# Shaping a minibinder for an Armatimonas DUF7691 protein

The starting design is a 64-residue minibinder that lays its second helix against a DUF7691 domain-containing protein from Armatimonas. All structures and outcomes here are computed rather than measured, so read every binding effect as a prediction.

Target sequence: MGYGLMVHSVDLDKILALCGSGNDTVRRSISGRFRQQIIQRNNDLDLSNERGEPSIFEGIRHLIMGGEKTLPGFVYSYAFEYLVEFYAKTLDNSLFYTCKFDWLREEIGEQLRAAGAVVEMDSLLFERPIDAPAPDDFPVYGHWKAAAAAASIAPLRAVENKSEELAAILAWCEFAASRGEGIVGYYY

Starting design: SEKEERYRRVAVNFLTNFTKHLADFADALENEGLSDEEIEEYEDQALGMIMTYQLQVEEVERLN

A model of the two together, with the target as the first chain:
């Protein structure tokens, strides 16, 4: 059990093109790469629900192969994270490892707005890049587009006496921009 | 760089032969008596490893 923000720099165009692509080779690759983690998480969820809930493997299949998305939203939250992790570089979240959700949205969100950054905290937490049922509990997820991250560098650099948290977010934007990538966030 | 290009050629050649290696791997597992389901599981893990390596090779190319 963790309450914190995880962030990933990733080629969002690649991830979105994969969704609905029917690329069974990549589906197999992702499921295989993360098989042990998925098995463990499926087991943990089954114990929590006592109903034999649908597999995260099925969620990955739905995202990549297309069709109706009939599973609970939280299954797609976990499934999408594995798609992201397969392609992504995890960003330094050490200042956000254990943090309150409201503090993140209100305090850090306000610092971003006050700086005039294009990126917003609520976008990173709720603006889902895929068309799947929304989660009704944690984890929640969202993203910043590559252009938004790049456009935020100048205003974030201009902040005088910036907090350690804003400096970390500036570093995320610089890293992602250097690669032409977006940023995906997950709060657990 | 010349070193990175030599590495890329070796890596691409290895990846090009992946299908043969996967087929040989599956045959070996069948000869050991594993079920079709068990073979598929290990094939998927092998695919995951190889595709991960392919992404690393692509990353070297992208940065150069």
């Amino acid at each position: 059990m963790g309450y914190g923000l995880m962030v990933h720099s990733v080629d969002l165009d690649k991830i979105l093109a994969l969704c609905g692509s029917g690329n069974d080779t990549v589906r197999r690759s992702i499921s295989g790469r993360f098989r042990q983690q998925i098995i463990q998480r499926n087991n943990d969820l089954d114990l929590s629900n006592e109903r034999g809930e649908p597999s995260i493997f099925e969620g990955i299949r739905h995202l990549i192969m297309g069709g109706e998305k009939t599973l609970p939203g939280f299954v797609y939250s976990y499934a999408f994270e594995y798609l992201v992790e397969f392609y992504a570089k995890t960003l330094d979240n050490s200042l956000f490892y254990t943090c309150k959700f409201d503090w993140l949205r209100e305090e850090i969100g306000e610092q971003l707005r006050a700086a005039g950054a294009v990126v917003e905290m609520d976008s990173l937490l709720f603006e889902r890049p895929i068309d799947a049922p929304a989660p009704d509990d944690f984890p929640v997820y969202g993203h910043w587009k590559a252009a938004a991250a790049a456009a935020s560098i100048a205003p974030l650099r201009a902040v005088e006496n910036k907090s350690e948290e804003l400096a970390a977010i500036l570093a995320w934007c610089e890293f992602a921009a250097s690669r032409g990538e977006g940023i995906v966030g997950y709060y657990y | 760089s010349e070193k990175e290009e030599r590495y890329r050629r070796v890596a691409v050649n290895f990846l090009t032969n992946f299908t043969k290696h996967l087929a040989d791997f599956a045959d070996a597992l069948e000869n050991e008596g594993l079920s079709d389901e068990e073979i598929e599981e290990y094939e998927d893990q092998a695919l995951g490893m190889i595709m991960t390596y392919q992404l690393q090779v692509e990353e070297v190319e992208r940065l150069n």

Early in that helix, binder E41 forms a salt bridge with target R35, while binder E43 and D44 pair with target R28. Binder Q45, L47, M51 and L55 pack along a target surface running from R28 and G32 to F86 and Y87. At the far end, binder E59 and R62 meet target R179 and E181.

Each mutant of the binder is compared with the parent sequence, the best design so far.

## The two ends of the binding helix

Problem: Binder E41 pairs with target R35, and E59 with target R179. Quick check on E41D plus E59T: predicted gain, loss, or wash?

Solution: Loss, and the mutant cannot be placed reliably on the target. Threonine's lack of charge may matter, but the pair cannot show which mutation is responsible.

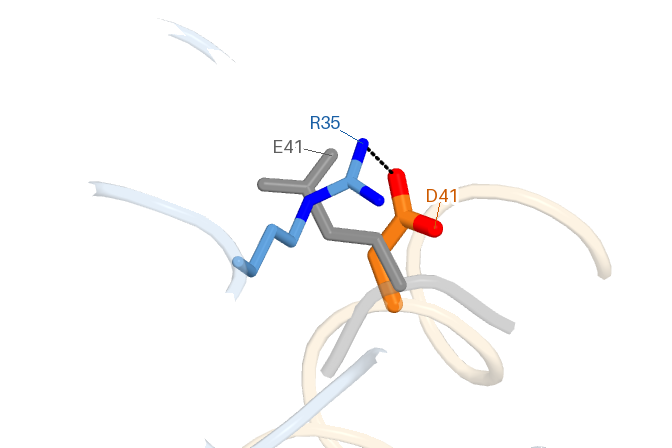
E41D beside target R35, with the old side chain gray, the new one orange and target residues blue. Dashes in these pictures mark polar contacts in a single prediction; the description keeps to bonds found in a majority of the models.

Problem: Neither F18, in the binder's first helix, nor L63, in its second, keeps contact with the target. Do F18L and L63E hurt predicted binding?

Solution: No, they help, and this becomes the parent sequence. L18 makes no lasting contact, while E63 forms a salt bridge with target K89 and binder E59 packs against that lysine. The benefit could come from these contacts or from changes within the binder.

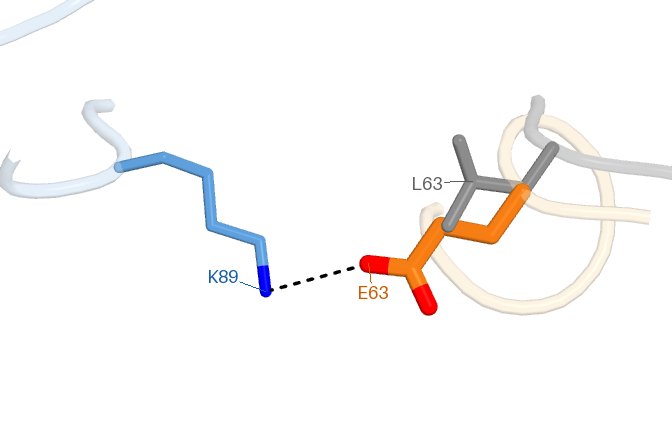
L63E near target K89, with the old binder laid onto the new pose.

Problem: Binder E43 pairs with target R28, and Q45 rests against target G32 and R35. Do E43D and Q45S favour or disfavour modelled binding?

Solution: They strongly disfavour it, leaving no dependable pose. Both side chains become shorter and may no longer reach the target helix.

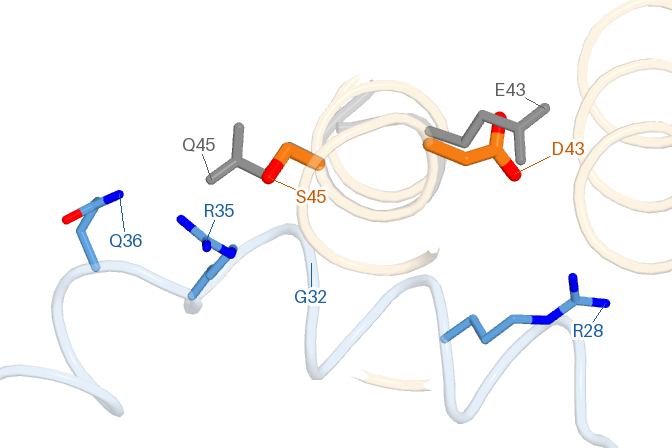
Q45S and E43D with target R28, G32, R35 and Q36.

Problem: Binder E59 leans on target K89 and pairs with target R179. Is E59D a predicted gain, loss, or wash?

Solution: A wash, so the parent sequence stays. D59 forms salt bridges with both residues, and binder M51 gains packing against target V26. Either acid seems to suit this positive patch.

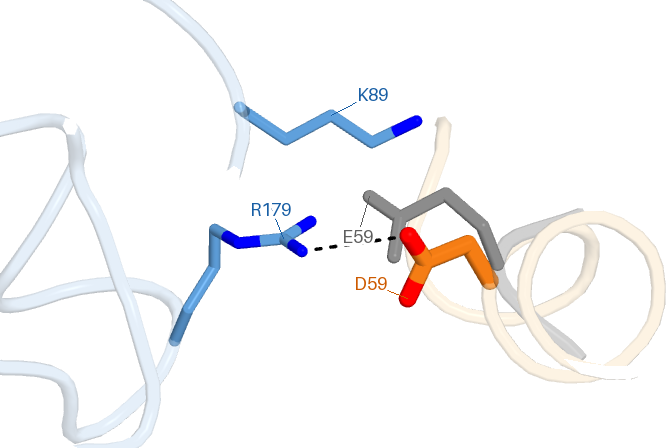
E59D with target K89 and R179.

Problem: Binder H21, in the first helix, has no regular target partner, while E59 meets target K89 and R179. Does H21F with E59D hurt predicted binding?

Solution: No, it helps, and both are carried forward. The new contacts match those of E59D alone, which points to H21F as the difference. F21 has no lasting target contact, so any benefit may come through the binder's own fold.

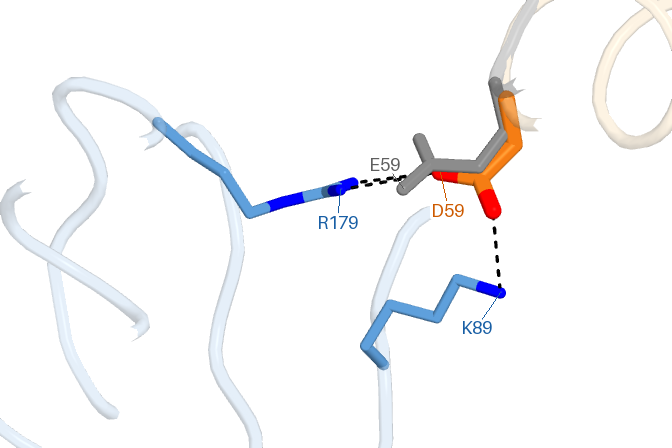
E59D in the double mutant, beside target K89 and R179.

Problem: Binder E41 packs and pairs with target R35. Comment on whether E41D alone favours or disfavours predicted binding.

Solution: It favours binding in the model and joins the parent sequence. D41 keeps target R35 and adds a salt bridge to R51, in a target loop. Binder E37 also engages R51 through packing, a salt bridge and a backbone hydrogen bond. The shorter acid may let this loop settle closer, so a mutation from a losing pair can still be useful.

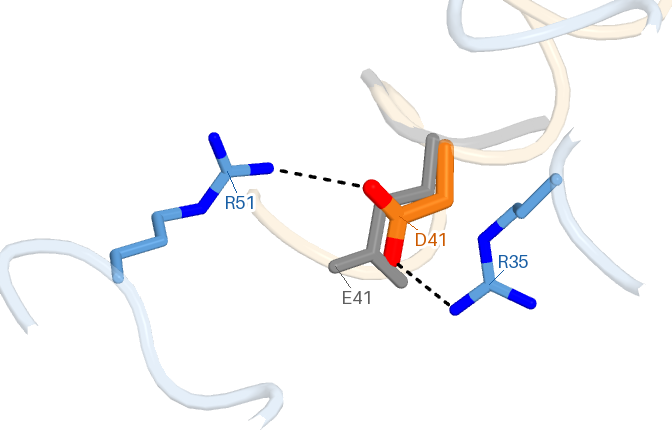
E41D with target R35 and R51.

## The flanks around target R51 and R179

Problem: Binder E37 holds target R51, while R62 sits near the like charge of target R179. Are E37A and R62Q a predicted gain, loss, or wash?

Solution: A large loss. Neither new residue keeps a target contact, binder E40 and D41 lose their bridges to R51, and binder L47 leaves target S29. Losing the loop probably outweighs any relief from repulsion.

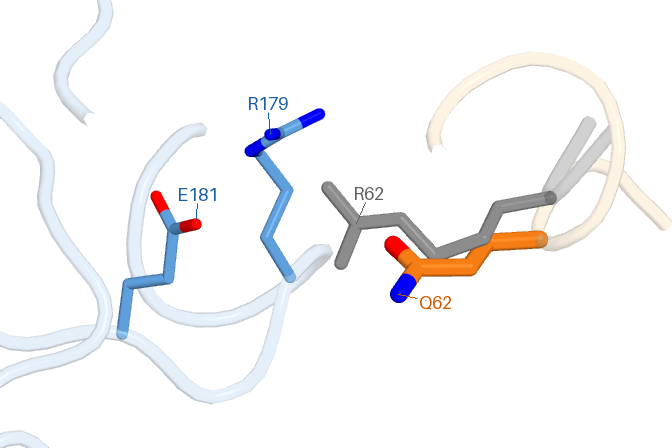
R62Q with target R179 and E181.

Problem: Binder E40 pairs with target R51, and D59 with target K89 and R179. Do E40R and D59G hurt computed binding?

Solution: Yes, badly, and no trustworthy pose emerges. Arginine probably repels R51, while glycine removes an acid and may loosen the helix.

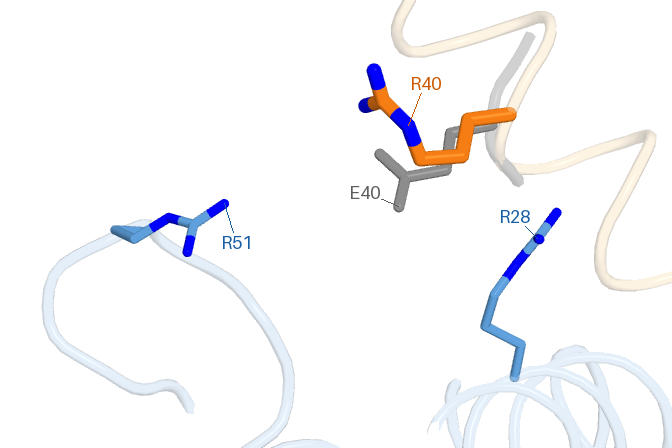
E40R with target R28 and R51.

Problem: Binder V10, L29 and Q54 lack stable target contacts, and R62 lies near target R179. Do V10I, L29V, Q54L and R62K together favour or disfavour predicted binding?

Solution: They favour it, and all four enter the parent sequence. K62 remains near R179 but pairs with target E181, while the other three still have no lasting partner. Binder M51 loses target V26. The new salt bridge may help, though no mutation can be credited alone.

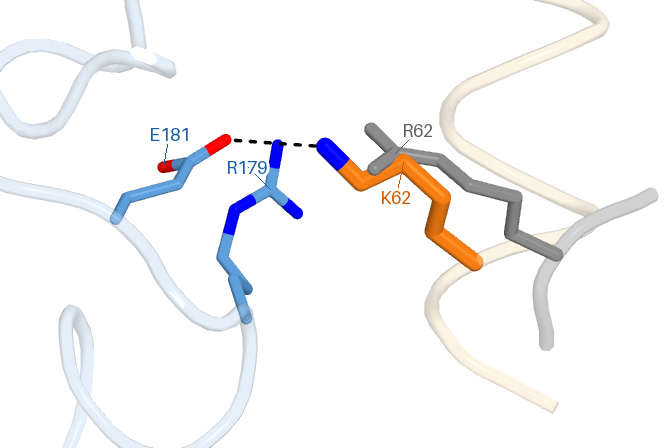
R62K with target R179 and E181.

Problem: Binder D44 packs and pairs with target R28, and D59 bridges target K89 and R179. Quick check on D44E plus D59F: modelled gain, loss, or wash?

Solution: A large loss, even though E44 keeps R28 and adds bridges to target R27 and R35. F59 only grazes target Y87, A88 and R179. Binder E63 loses its bridge, which in the parent sequence now goes to R179, and E37 loses its hydrogen bond to target R51. Removing the acid at 59 plausibly costs more than the added bridges return.

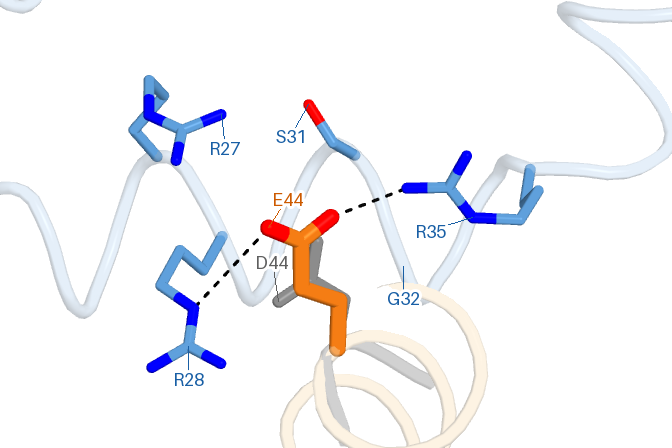
D44E among target R27, R28, S31, G32 and R35.

Problem: Binder E40, K62 and E63 pair with target R51, E181 and R179 respectively, and T52 brushes target R33 and F86. Do E40A, T52V, K62M and E63K hurt predicted binding?

Solution: Yes, severely. V52 packs against R33 and F86, but all three salt bridges vanish, and binder E37 and D41 let go of R51. Closer nonpolar packing apparently cannot make up for so much lost charge pairing.

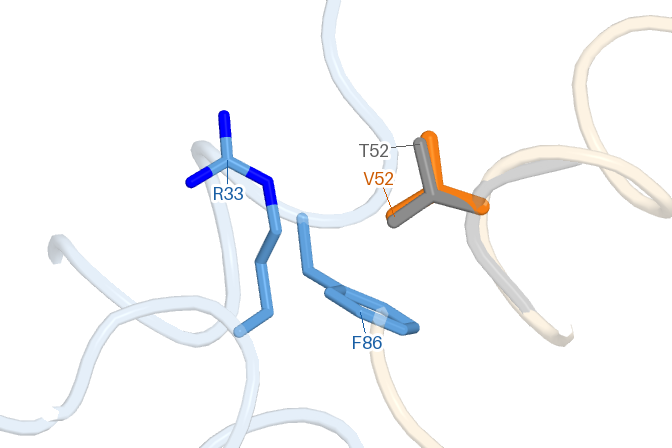
T52V with target R33 and F86.

Problem: Binder D59 pairs with target K89 and R179, and E63 with R179. Comment on whether D59E with E63L favours or disfavours predicted binding.

Solution: It does neither, and the parent sequence stands. E59 keeps the R179 bridge and packs against K89, while L63 has no regular partner. An acid at 59 may be enough for this patch.

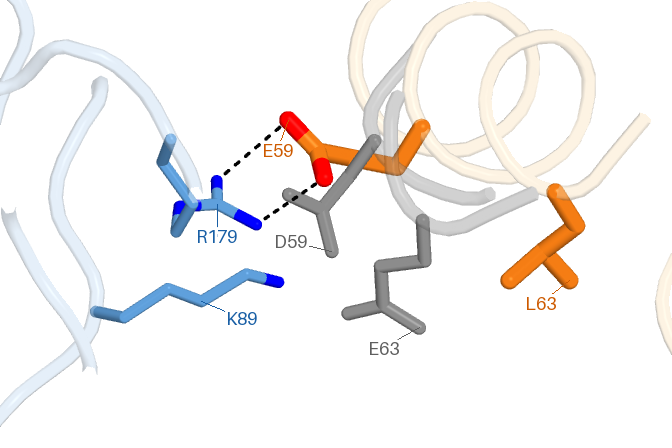
D59E and E63L with target K89 and R179.

## The helix face and its edges

Problem: Binder D44 pairs with target R28, and L47 lies against target R28 and S29. Are D44Q and L47T an expected gain, loss, or wash?

Solution: A large loss, with the binder's placement left uncertain. Glutamine lacks the charge and threonine offers less nonpolar surface, so both ways of holding R28 probably suffer.

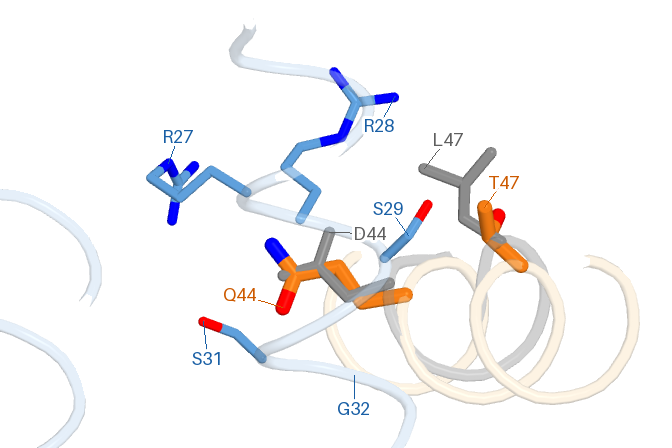
D44Q and L47T with target R27, R28, S29, S31 and G32.

Problem: Binder E40 forms a salt bridge with target R51. Does E40P hurt modelled binding?

Solution: Yes, greatly. That bridge disappears, along with the backbone hydrogen bond from binder E37 to R51. Proline both removes the charge and tends to distort helices, and either effect could contribute.

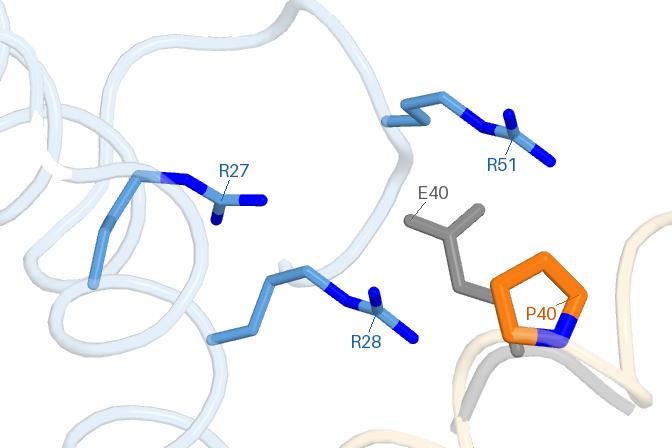
E40P with target R27, R28 and R51.

Problem: Binder E37 holds target R51, G48 skims target S29, R33 and F86, E58 pairs with target K14, and D59 with target K89 and R179. Do E37Q, G48L, E58P and D59I favour or disfavour predicted binding?

Solution: They strongly disfavour it, and no reliable complex is found. Lost acids, added bulk at 48 and a proline within the helix are all plausible causes.

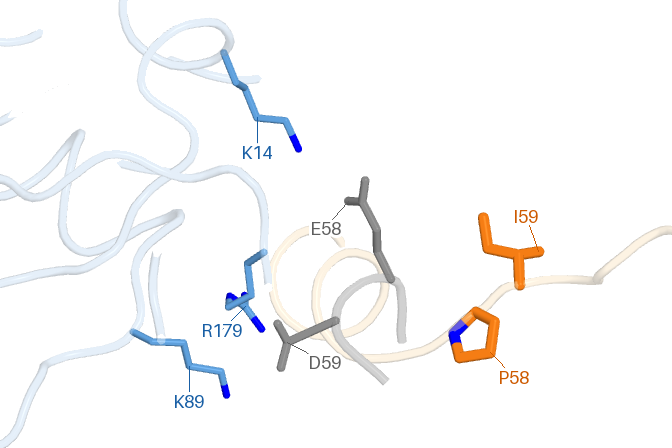
D59I and E58P near target K14, K89 and R179, with the mutant laid onto the earlier design's pose.

Problem: Binder D41 bridges target R35 and R51, and D59 bridges target K89 and R179. Quick check on D41W plus D59E: predicted gain, loss, or wash?

Solution: Loss. W41 rests on R35 without either salt bridge, and binder E37 loses its hydrogen bond to R51, although T52 gains packing and a hydrogen bond with target R33. E59 still pairs with R179. Since either acid at 59 is tolerated elsewhere, tryptophan is the likelier cause.

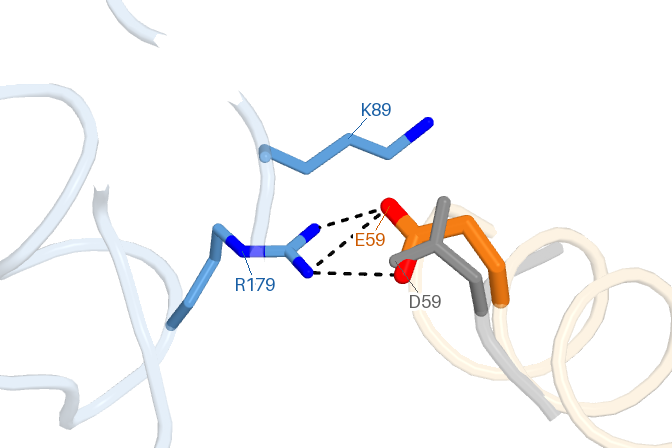
D59E with target K89 and R179.

Problem: Binder E43 pairs with target R28, and K62 with target E181. Do E43A and K62N hurt computed binding?

Solution: Yes, by a wide margin. A43 hardly reaches R28, N62 has no lasting partner, and binder E37 and E40 lose target R51. The two lost bridges may help position the whole helix.

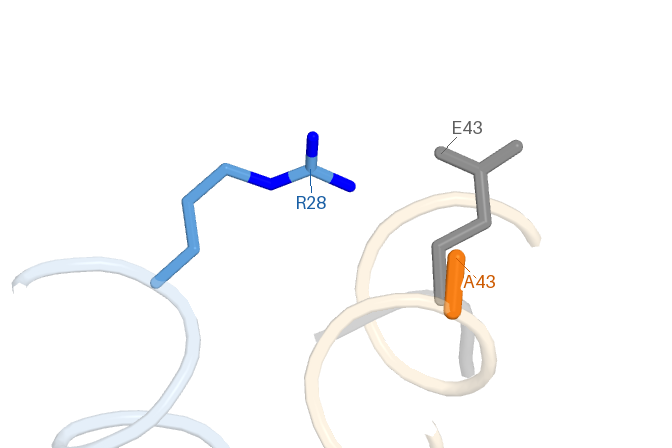
E43A beside target R28.

Problem: Binder E63 pairs with target R179. Does E63W favour or disfavour predicted binding?

Solution: Neither, so it is not kept. W63 packs against R179 in place of the salt bridge, suggesting a tolerant position while binder D59 supplies the charge.

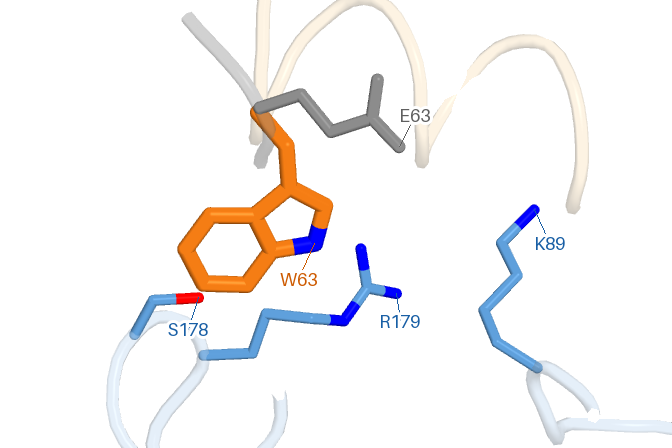
E63W with target K89, S178 and R179.

## The whole interface

The best design carries V10I, F18L, H21F, L29V, E41D, Q54L, E59D, R62K and L63E. It is predicted to bind far better than the start, with a confidently modelled interface.

Final design: SEKEERYRRIAVNFLTNLTKFLADFADAVENEGLSDEEIEDYEDQALGMIMTYLLQVEDVEKEN

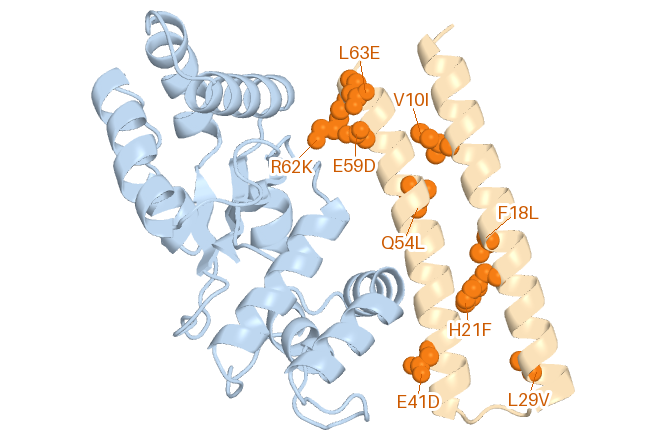
The final complex, with the target pale blue, the binder pale orange and side chains that differ from the start as orange spheres.

The predictions favour a helix with acidic ends and a largely nonpolar middle. Binder E37, E40 and D41 gather around target R51, with aspartate preferred at 41, where it also holds target R35. Binder E43 and D44 pair with target R28. Binder Q45 packs against target G32 and R35, and the nonpolar L47, M51 and L55 cover the target from S29 to F86 and Y87.

At the far end, binder E58 meets target K14, either acid at 59 suits target K89 and R179, and lysine at 62 pairs with target E181. Position 63 tolerates variety, and phenylalanine at 21 appears to help from outside the interface.

The predictions disfavour proline in the binding helix, combinations that shorten Q45 or L47 along with changes to nearby acids, and mutants that strip the acid from 37, 40, 41, 43, 44 or 59, even when new contacts appear elsewhere.